Engineer: The target is an SRPBCC domain-containing protein from Aureivirga, possibly just one domain of it: MKHIKTEIIIDSSAEKIWNILMDFKTYSIWNPFIVKINGIKKEGKKLKVKVQFKNGRKMNIRPTITEYEERRKLRWLGSLGVKGVFDGEHYFCLEPIEKEKTKFIHGEKFTGILVATAGKTLESARHSFEEMNLALKEKCENNG

The starting binder is a nanobody, numbered sequentially along its chain: EVQLVESGGGLVQAGGSLRLSCVASGITEETFAQAWYRQPPGNERDWVATILFFGGAEADSVKGRFTVSRDNAKNTLYLQMNSLEPEDTATYYCWDDFDDIWGQGTLVTVSS

Predicted starting complex, target first:
Amino acid sequence: MKHIKTEIIIDSSAEKIWNILMDFKTYSIWNPFIVKINGIKKEGKKLKVKVQFKNGRKMNIRPTITEYEERRKLRWLGSLGVKGVFDGEHYFCLEPIEKEKTKFIHGEKFTGILVATAGKTLESARHSFEEMNLALKEKCENNG
Amino acid sequence: EVQLVESGGGLVQAGGSLRLSCVASGITEETFAQAWYRQPPGNERDWVATILFFGGAEADSVKGRFTVSRDNAKNTLYLQMNSLEPEDTATYYCWDDFDDIWGQGTLVTVSS
């Protein structure tokens, strides 16, 4: 197993951050990492997600939402083809610090046969998560 | 329209070799992953091999006998199958992560 966890402090309310995170239609405009996402926001439902890595490669997955807690957490599990080869449990979590200050936690747990061969590439994924985190911060803090 | 077309299947004696090809058409971007699966007669589809842009792997049941590879210039996925056994008899399918698509399959029959 490999686990990547990133954090960023956003000077905005958890509610505003969540509304932006859940506005899937705008991801292609602001999000440098998750370039497309759609689906029903409910545990057990599948999403269609396209991610772009820094080297320009794109990955399409149809993960299943494993946890959805309004204004707090979204978690999904995706697999390349069949489960057990290369699996990712991706999550967003919001932790309010103050009324207009929230910690955004962005991580993924990787499991499966091919995870061991992906080490350096998975470490570079941390940078992609951090780029998204910064873009989210800028979007949330724009106009207020 | 994105399509995957497998070829190279056929009848072969045990101990023989075959090379399967999967040609992708209509893909407008480099994909992250491609894979081979097989469906033996009367059974469910089993994973055979996966290639990612950073490495690949084969299932334990075929490791050392089968090798997955890719020619990016031709947008073609290959499966080199050596030391074939009757248990390798199956319809072989390729899969691409571009919109989670599958080919129509190519039949491999290994006679004893």

What is the site like?

Analyst: The target offers a basic stretch, including Lys50, Arg57, Lys58 and Arg62, and a hydrophobic surface around Leu80, Val85, Phe86 and Leu114. The structures and binding effects discussed here are all computed predictions, not measurements.

Engineer: The binder's CDR2 Phe54 packs on target Thr117, Ala118 and Thr121, and CDR3 Asp99 forms salt bridges with Lys48 and Arg62. Would F54W+D99Y be a gain or a loss?

Analyst: A predicted gain, making this the running best. Trp54 adds target Phe86 and Leu114 and hydrogen-bonds to Leu114's backbone, while Tyr99 only grazes Asn60. The larger ring may fill the hydrophobic surface better, though neither mutation is isolated.

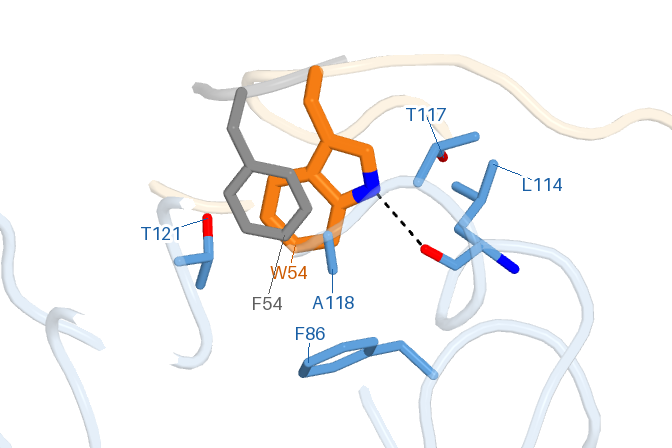
F54W beside target Phe86, Leu114, Thr117, Ala118 and Thr121, with the old side chain gray, the new orange and the target blue. Only one of the repeated predictions is pictured each time, with dashes for its possible hydrogen bonds; the discussion ignores those that don't recur across predictions.

Engineer: The binder's Asp100, in CDR3, pairs with target Arg62. Does D100S reduce affinity?

Analyst: Yes, predicted affinity decreases. Ser100 holds no lasting contact, so the lost salt bridge is the likely cost.

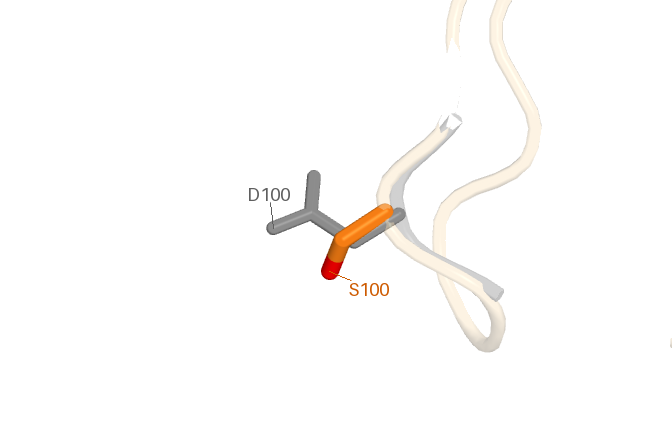
D100S, with the old binder laid onto the new pose and no target residue near enough to draw.

Engineer: The binder's CDR3 Phe98 packs on target Lys50, Lys58 and Asn60, with a backbone hydrogen bond to Asn60, which Tyr99 brushes. Would F98E+Y99E leave binding unaffected?

Analyst: Yes, essentially unaffected in the prediction. Glu98 hardly touches the target, but Glu99 pairs with target Lys48, perhaps offsetting the lost packing. The running best stays.

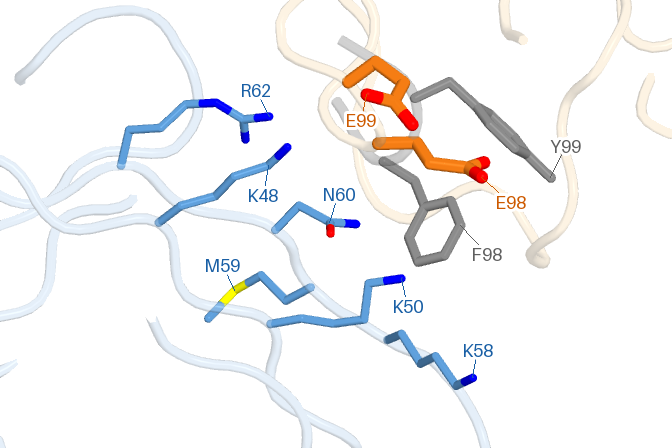
F98E+Y99E with target Lys48, Lys50, Lys58, Met59, Asn60 and Arg62.

Engineer: The binder's CDR2 Phe53 rests on target Arg57, and CDR3 Asp97 pairs with Arg62. Rate F53W+D97S.

Analyst: Most likely harmful to modelled binding. Trp53 adds target Asn55 and Thr121, but Ser97 loses the salt bridge and only skims Met59 and Asn60. Either mutation could be responsible.

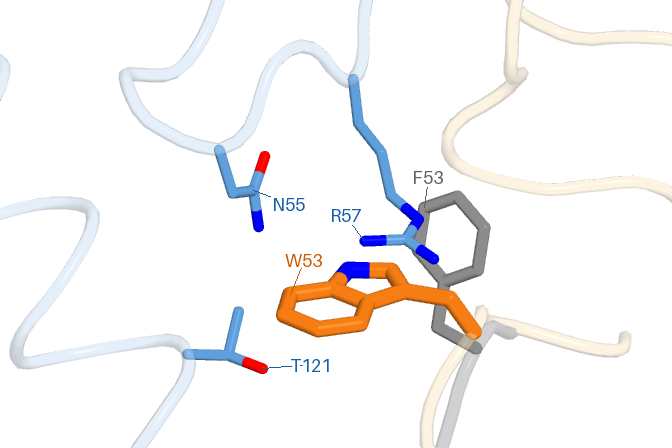
F53W with target Asn55, Arg57 and Thr121.

Engineer: The binder's CDR1 Glu29 forms a salt bridge with target Lys58, and Phe53 lies on Arg57. Is the E29Y+F53L variant going to bind worse?

Analyst: No, it is expected to bind about equally, so it isn't kept. Tyr29 and Leu53 pack on the same partners, suggesting that neither that salt bridge nor that ring is essential.

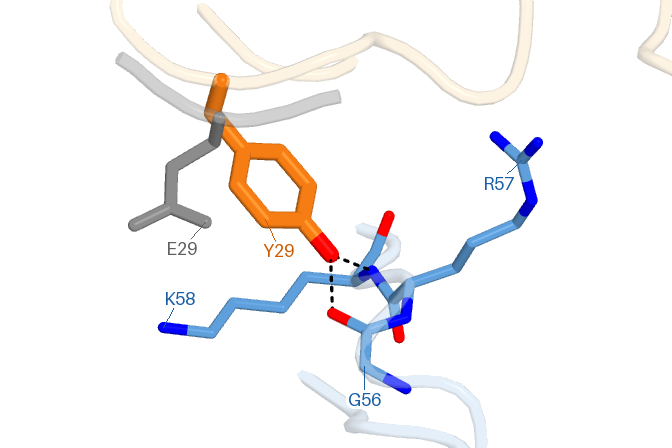
E29Y with target Gly56, Arg57 and Lys58.

Engineer: I'm thinking about D97Y, replacing the binder aspartate that pairs with target Arg62. Worth it?

Analyst: Probably not; binding is predicted to fall. Tyr97 packs on target Leu80, which apparently cannot make up for losing a polar contact. The binder's Glu29 also lets go of Lys58.

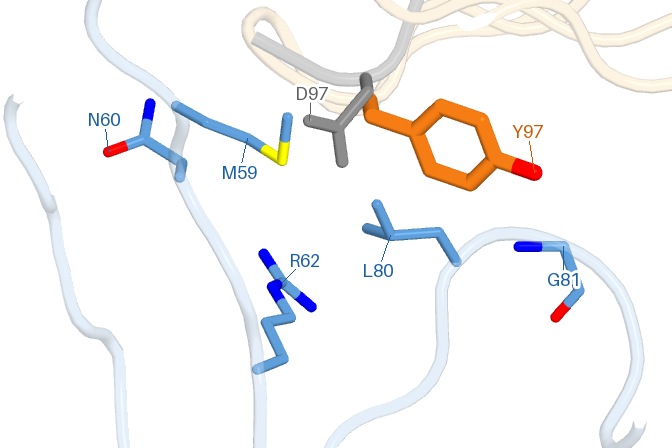
D97Y with target Met59, Asn60, Arg62, Leu80 and Gly81.

Engineer: The binder's Phe53 touches target Arg57, and Asp100 pairs with Arg62. Would F53K+D100E be a gain or a loss?

Analyst: A predicted loss. Glu100 preserves the salt bridge, while Lys53 puts a positive charge beside Arg57. Repulsion is plausible, but the two mutations aren't separated.

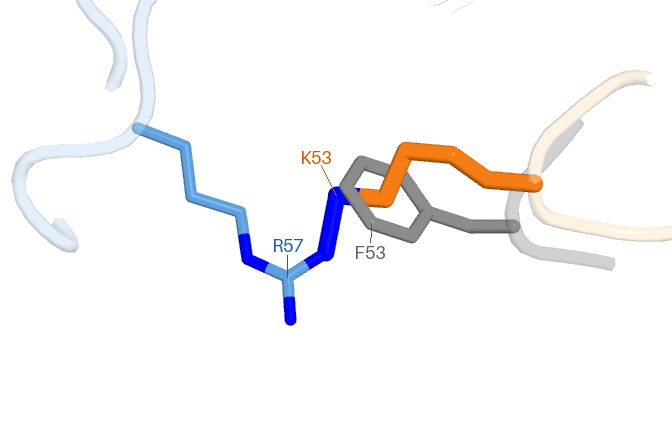
F53K with target Arg57.

Engineer: Does D97N, at the binder position paired with target Arg62, reduce affinity?

Analyst: No, predicted affinity increases, and this becomes the running best. Asn97 gives up the salt bridge but packs on target Asn60 and hydrogen-bonds to its backbone. Unlike a charged aspartate, the amide can donate a hydrogen bond, which may suit this strand better.

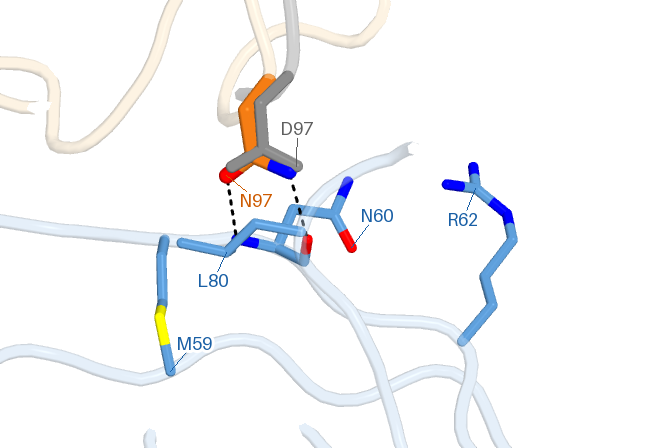
D97N with target Met59, Asn60, Arg62 and Leu80.

Engineer: The binder's Phe53 now touches target Arg57 and Thr121, and Asn97 bonds to Asn60. Is it true that F53Y+N97A would leave binding unaffected?

Analyst: No, predicted binding drops sharply, and no reliable pose emerges. Alanine cannot make the amide's hydrogen bond, but without trustworthy contacts the blame can't be assigned.

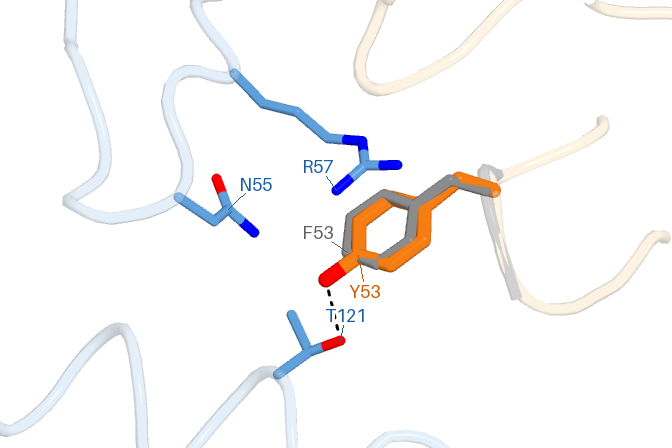
F53Y with target Asn55, Arg57 and Thr121.

Engineer: The backbone of the binder's CDR1 Thr31 hydrogen-bonds to target Arg57, while Asn97 holds Asn60. Rate T31D+N97R.

Analyst: Very harmful, by the prediction, with the binder's placement left uncertain. A long, positive arginine may fit poorly near this basic strand, though Asp31 could also contribute.

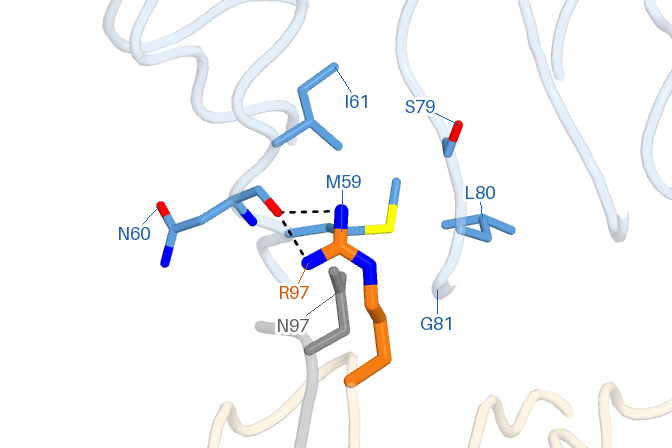
N97R with target Met59, Asn60, Ile61, Ser79, Leu80 and Gly81.

Engineer: The binder's CDR1 Phe32 nestles against target Phe53, Met59, Leu80, Phe86 and Thr121, and its backbone pairs with Lys58's. Is the F32W variant going to bind worse?

Analyst: Yes, far worse in the prediction. Trp32 still bonds to the Lys58 backbone but packs only on Met59 and Leu80. The pocket seems too tight for the larger ring.

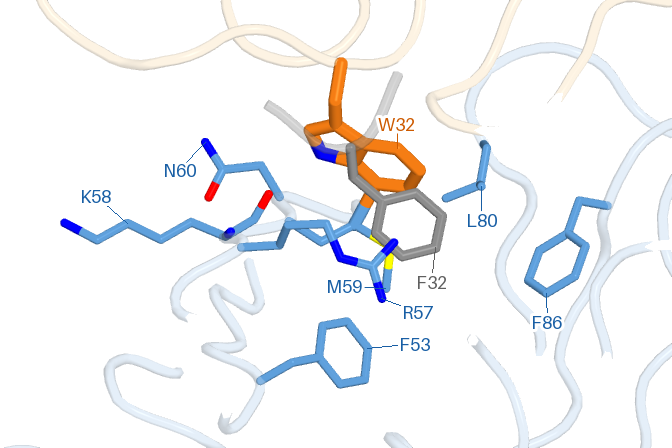
F32W with target Phe53, Arg57, Lys58, Met59, Asn60, Leu80 and Phe86.

Engineer: The binder's Thr31 bonds to target Arg57, and Phe98 packs on Lys50, Lys58 and Met59 while its backbone bonds to Asn60. Is T31S+F98Y worth it?

Analyst: Probably, yes. A gain is predicted, and both mutations enter the running best. Ser31 just brushes target Lys58, Tyr98 keeps Lys58, Met59 and the Asn60 bond, and the binder's Trp95 picks up Leu80. These contacts don't clearly explain the gain.

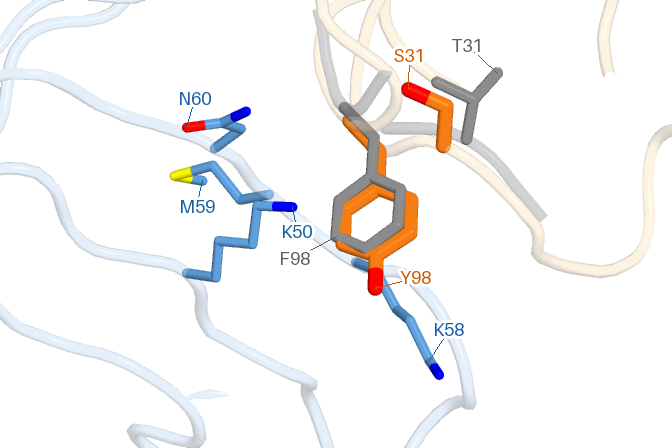
T31S+F98Y with target Lys50, Lys58, Met59 and Asn60.

Engineer: In the binder's CDR2, Phe53 packs on target Arg57 and Thr121, and Gly56 grazes Leu114. Would F53D+G56S be a gain or a loss?

Analyst: Neither, as modelled, so the running best stands. Asp53 forms a salt bridge with Arg57 while the binder's Glu30 loses its own, possibly an even trade. Ser56 stays marginal.

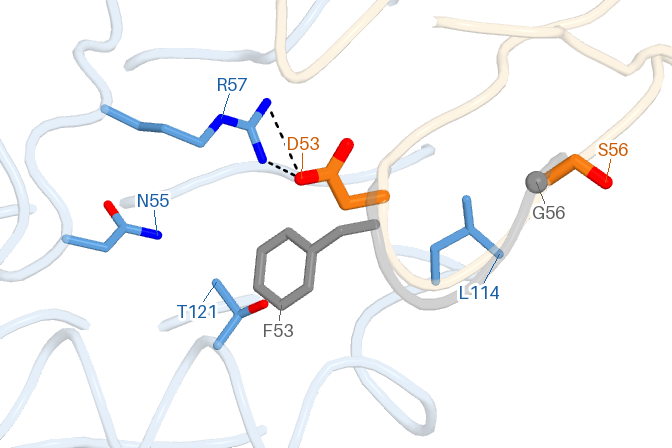
F53D+G56S with target Asn55, Arg57, Leu114 and Thr121.

Engineer: The binder's Glu58, in CDR2, has no steady contact with the target. Does E58Y reduce affinity?

Analyst: Yes, computed affinity decreases. Tyr58 makes no steady contact either, so direct contacts don't explain it. Removing a negative charge opposite a basic site might matter.

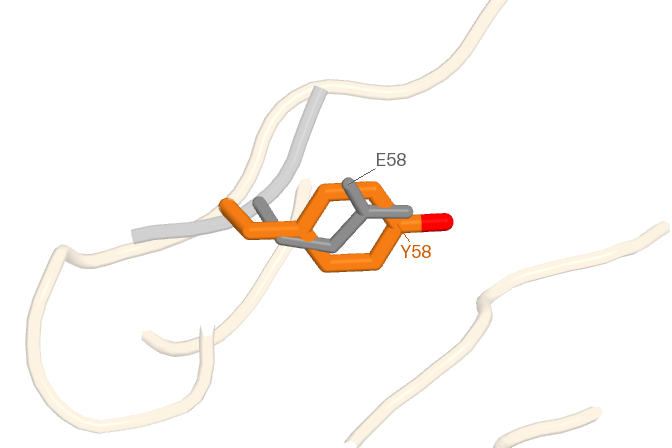
E58Y, with no target residue near enough to draw.

Engineer: The binder's Tyr98 lies on target Lys58 and Met59, its backbone bonded to Asn60. Would Y98K leave binding unaffected?

Analyst: No, predicted binding drops steeply. Lys98 retains only the backbone bond, and the binder's Glu30 and Phe32 lose their backbone pairing with Lys58. Since glutamate was tolerated here alongside Y99E, positive charge near the target's lysines looks a likelier cause than the missing ring alone.

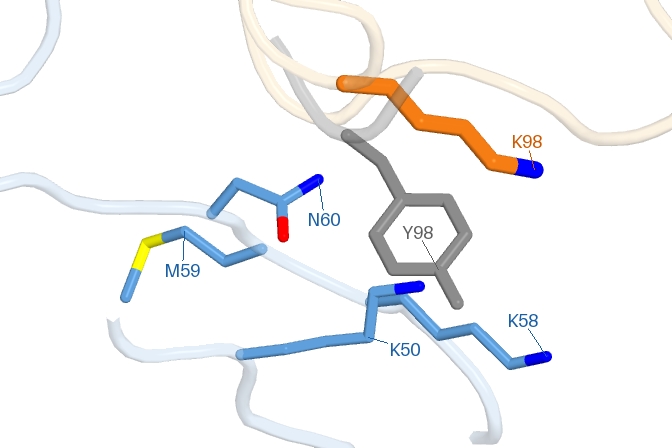
Y98K with target Lys50, Lys58, Met59 and Asn60.

Engineer: Which design comes out best overall?

Analyst: The one carrying T31S+F54W+D97N+F98Y+D99Y. It is predicted to bind far better than the start, with a confidently modelled interface.

Its sequence is: EVQLVESGGGLVQAGGSLRLSCVASGITEESFAQAWYRQPPGNERDWVATILFWGGAEADSVKGRFTVSRDNAKNTLYLQMNSLEPEDTATYYCWDNYYDIWGQGTLVTVSS

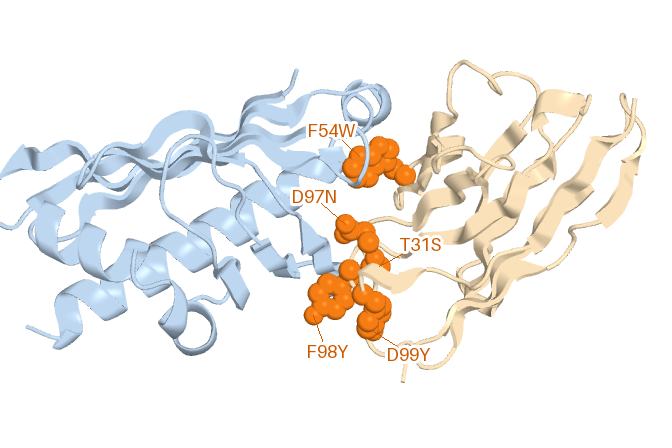
The whole final complex, target pale blue and binder pale orange, with side chains that differ from the start as orange spheres.

Engineer: So what does this target want from a binder?

Analyst: The predictions favor aromatic packing beside hydrogen bonds to an exposed strand. On the binder, position 32 suits phenylalanine, set among target Phe53, Met59, Leu80 and Phe86. Tryptophan at 54 covers Phe86, Leu114 and the region around Thr121, and tyrosine at 98 lies over Lys58 and Met59, though each arrived with another mutation.

Asparagine is favored at 97, bonding to the target's Asn60 backbone, while the backbones of Glu30 and Phe32 pair with Lys58. An acid at 100 holds target Arg62, and the binder's Glu58 is worth keeping. Positions 29 and 99 look more forgiving, and 53 accepts leucine or aspartate in paired mutations.

The predictions argue against tryptophan at 32, tyrosine at 58 or 97, and serine at 100. They also discourage positive charges facing the basic stretch, most clearly at 98 and possibly at 53 and 97.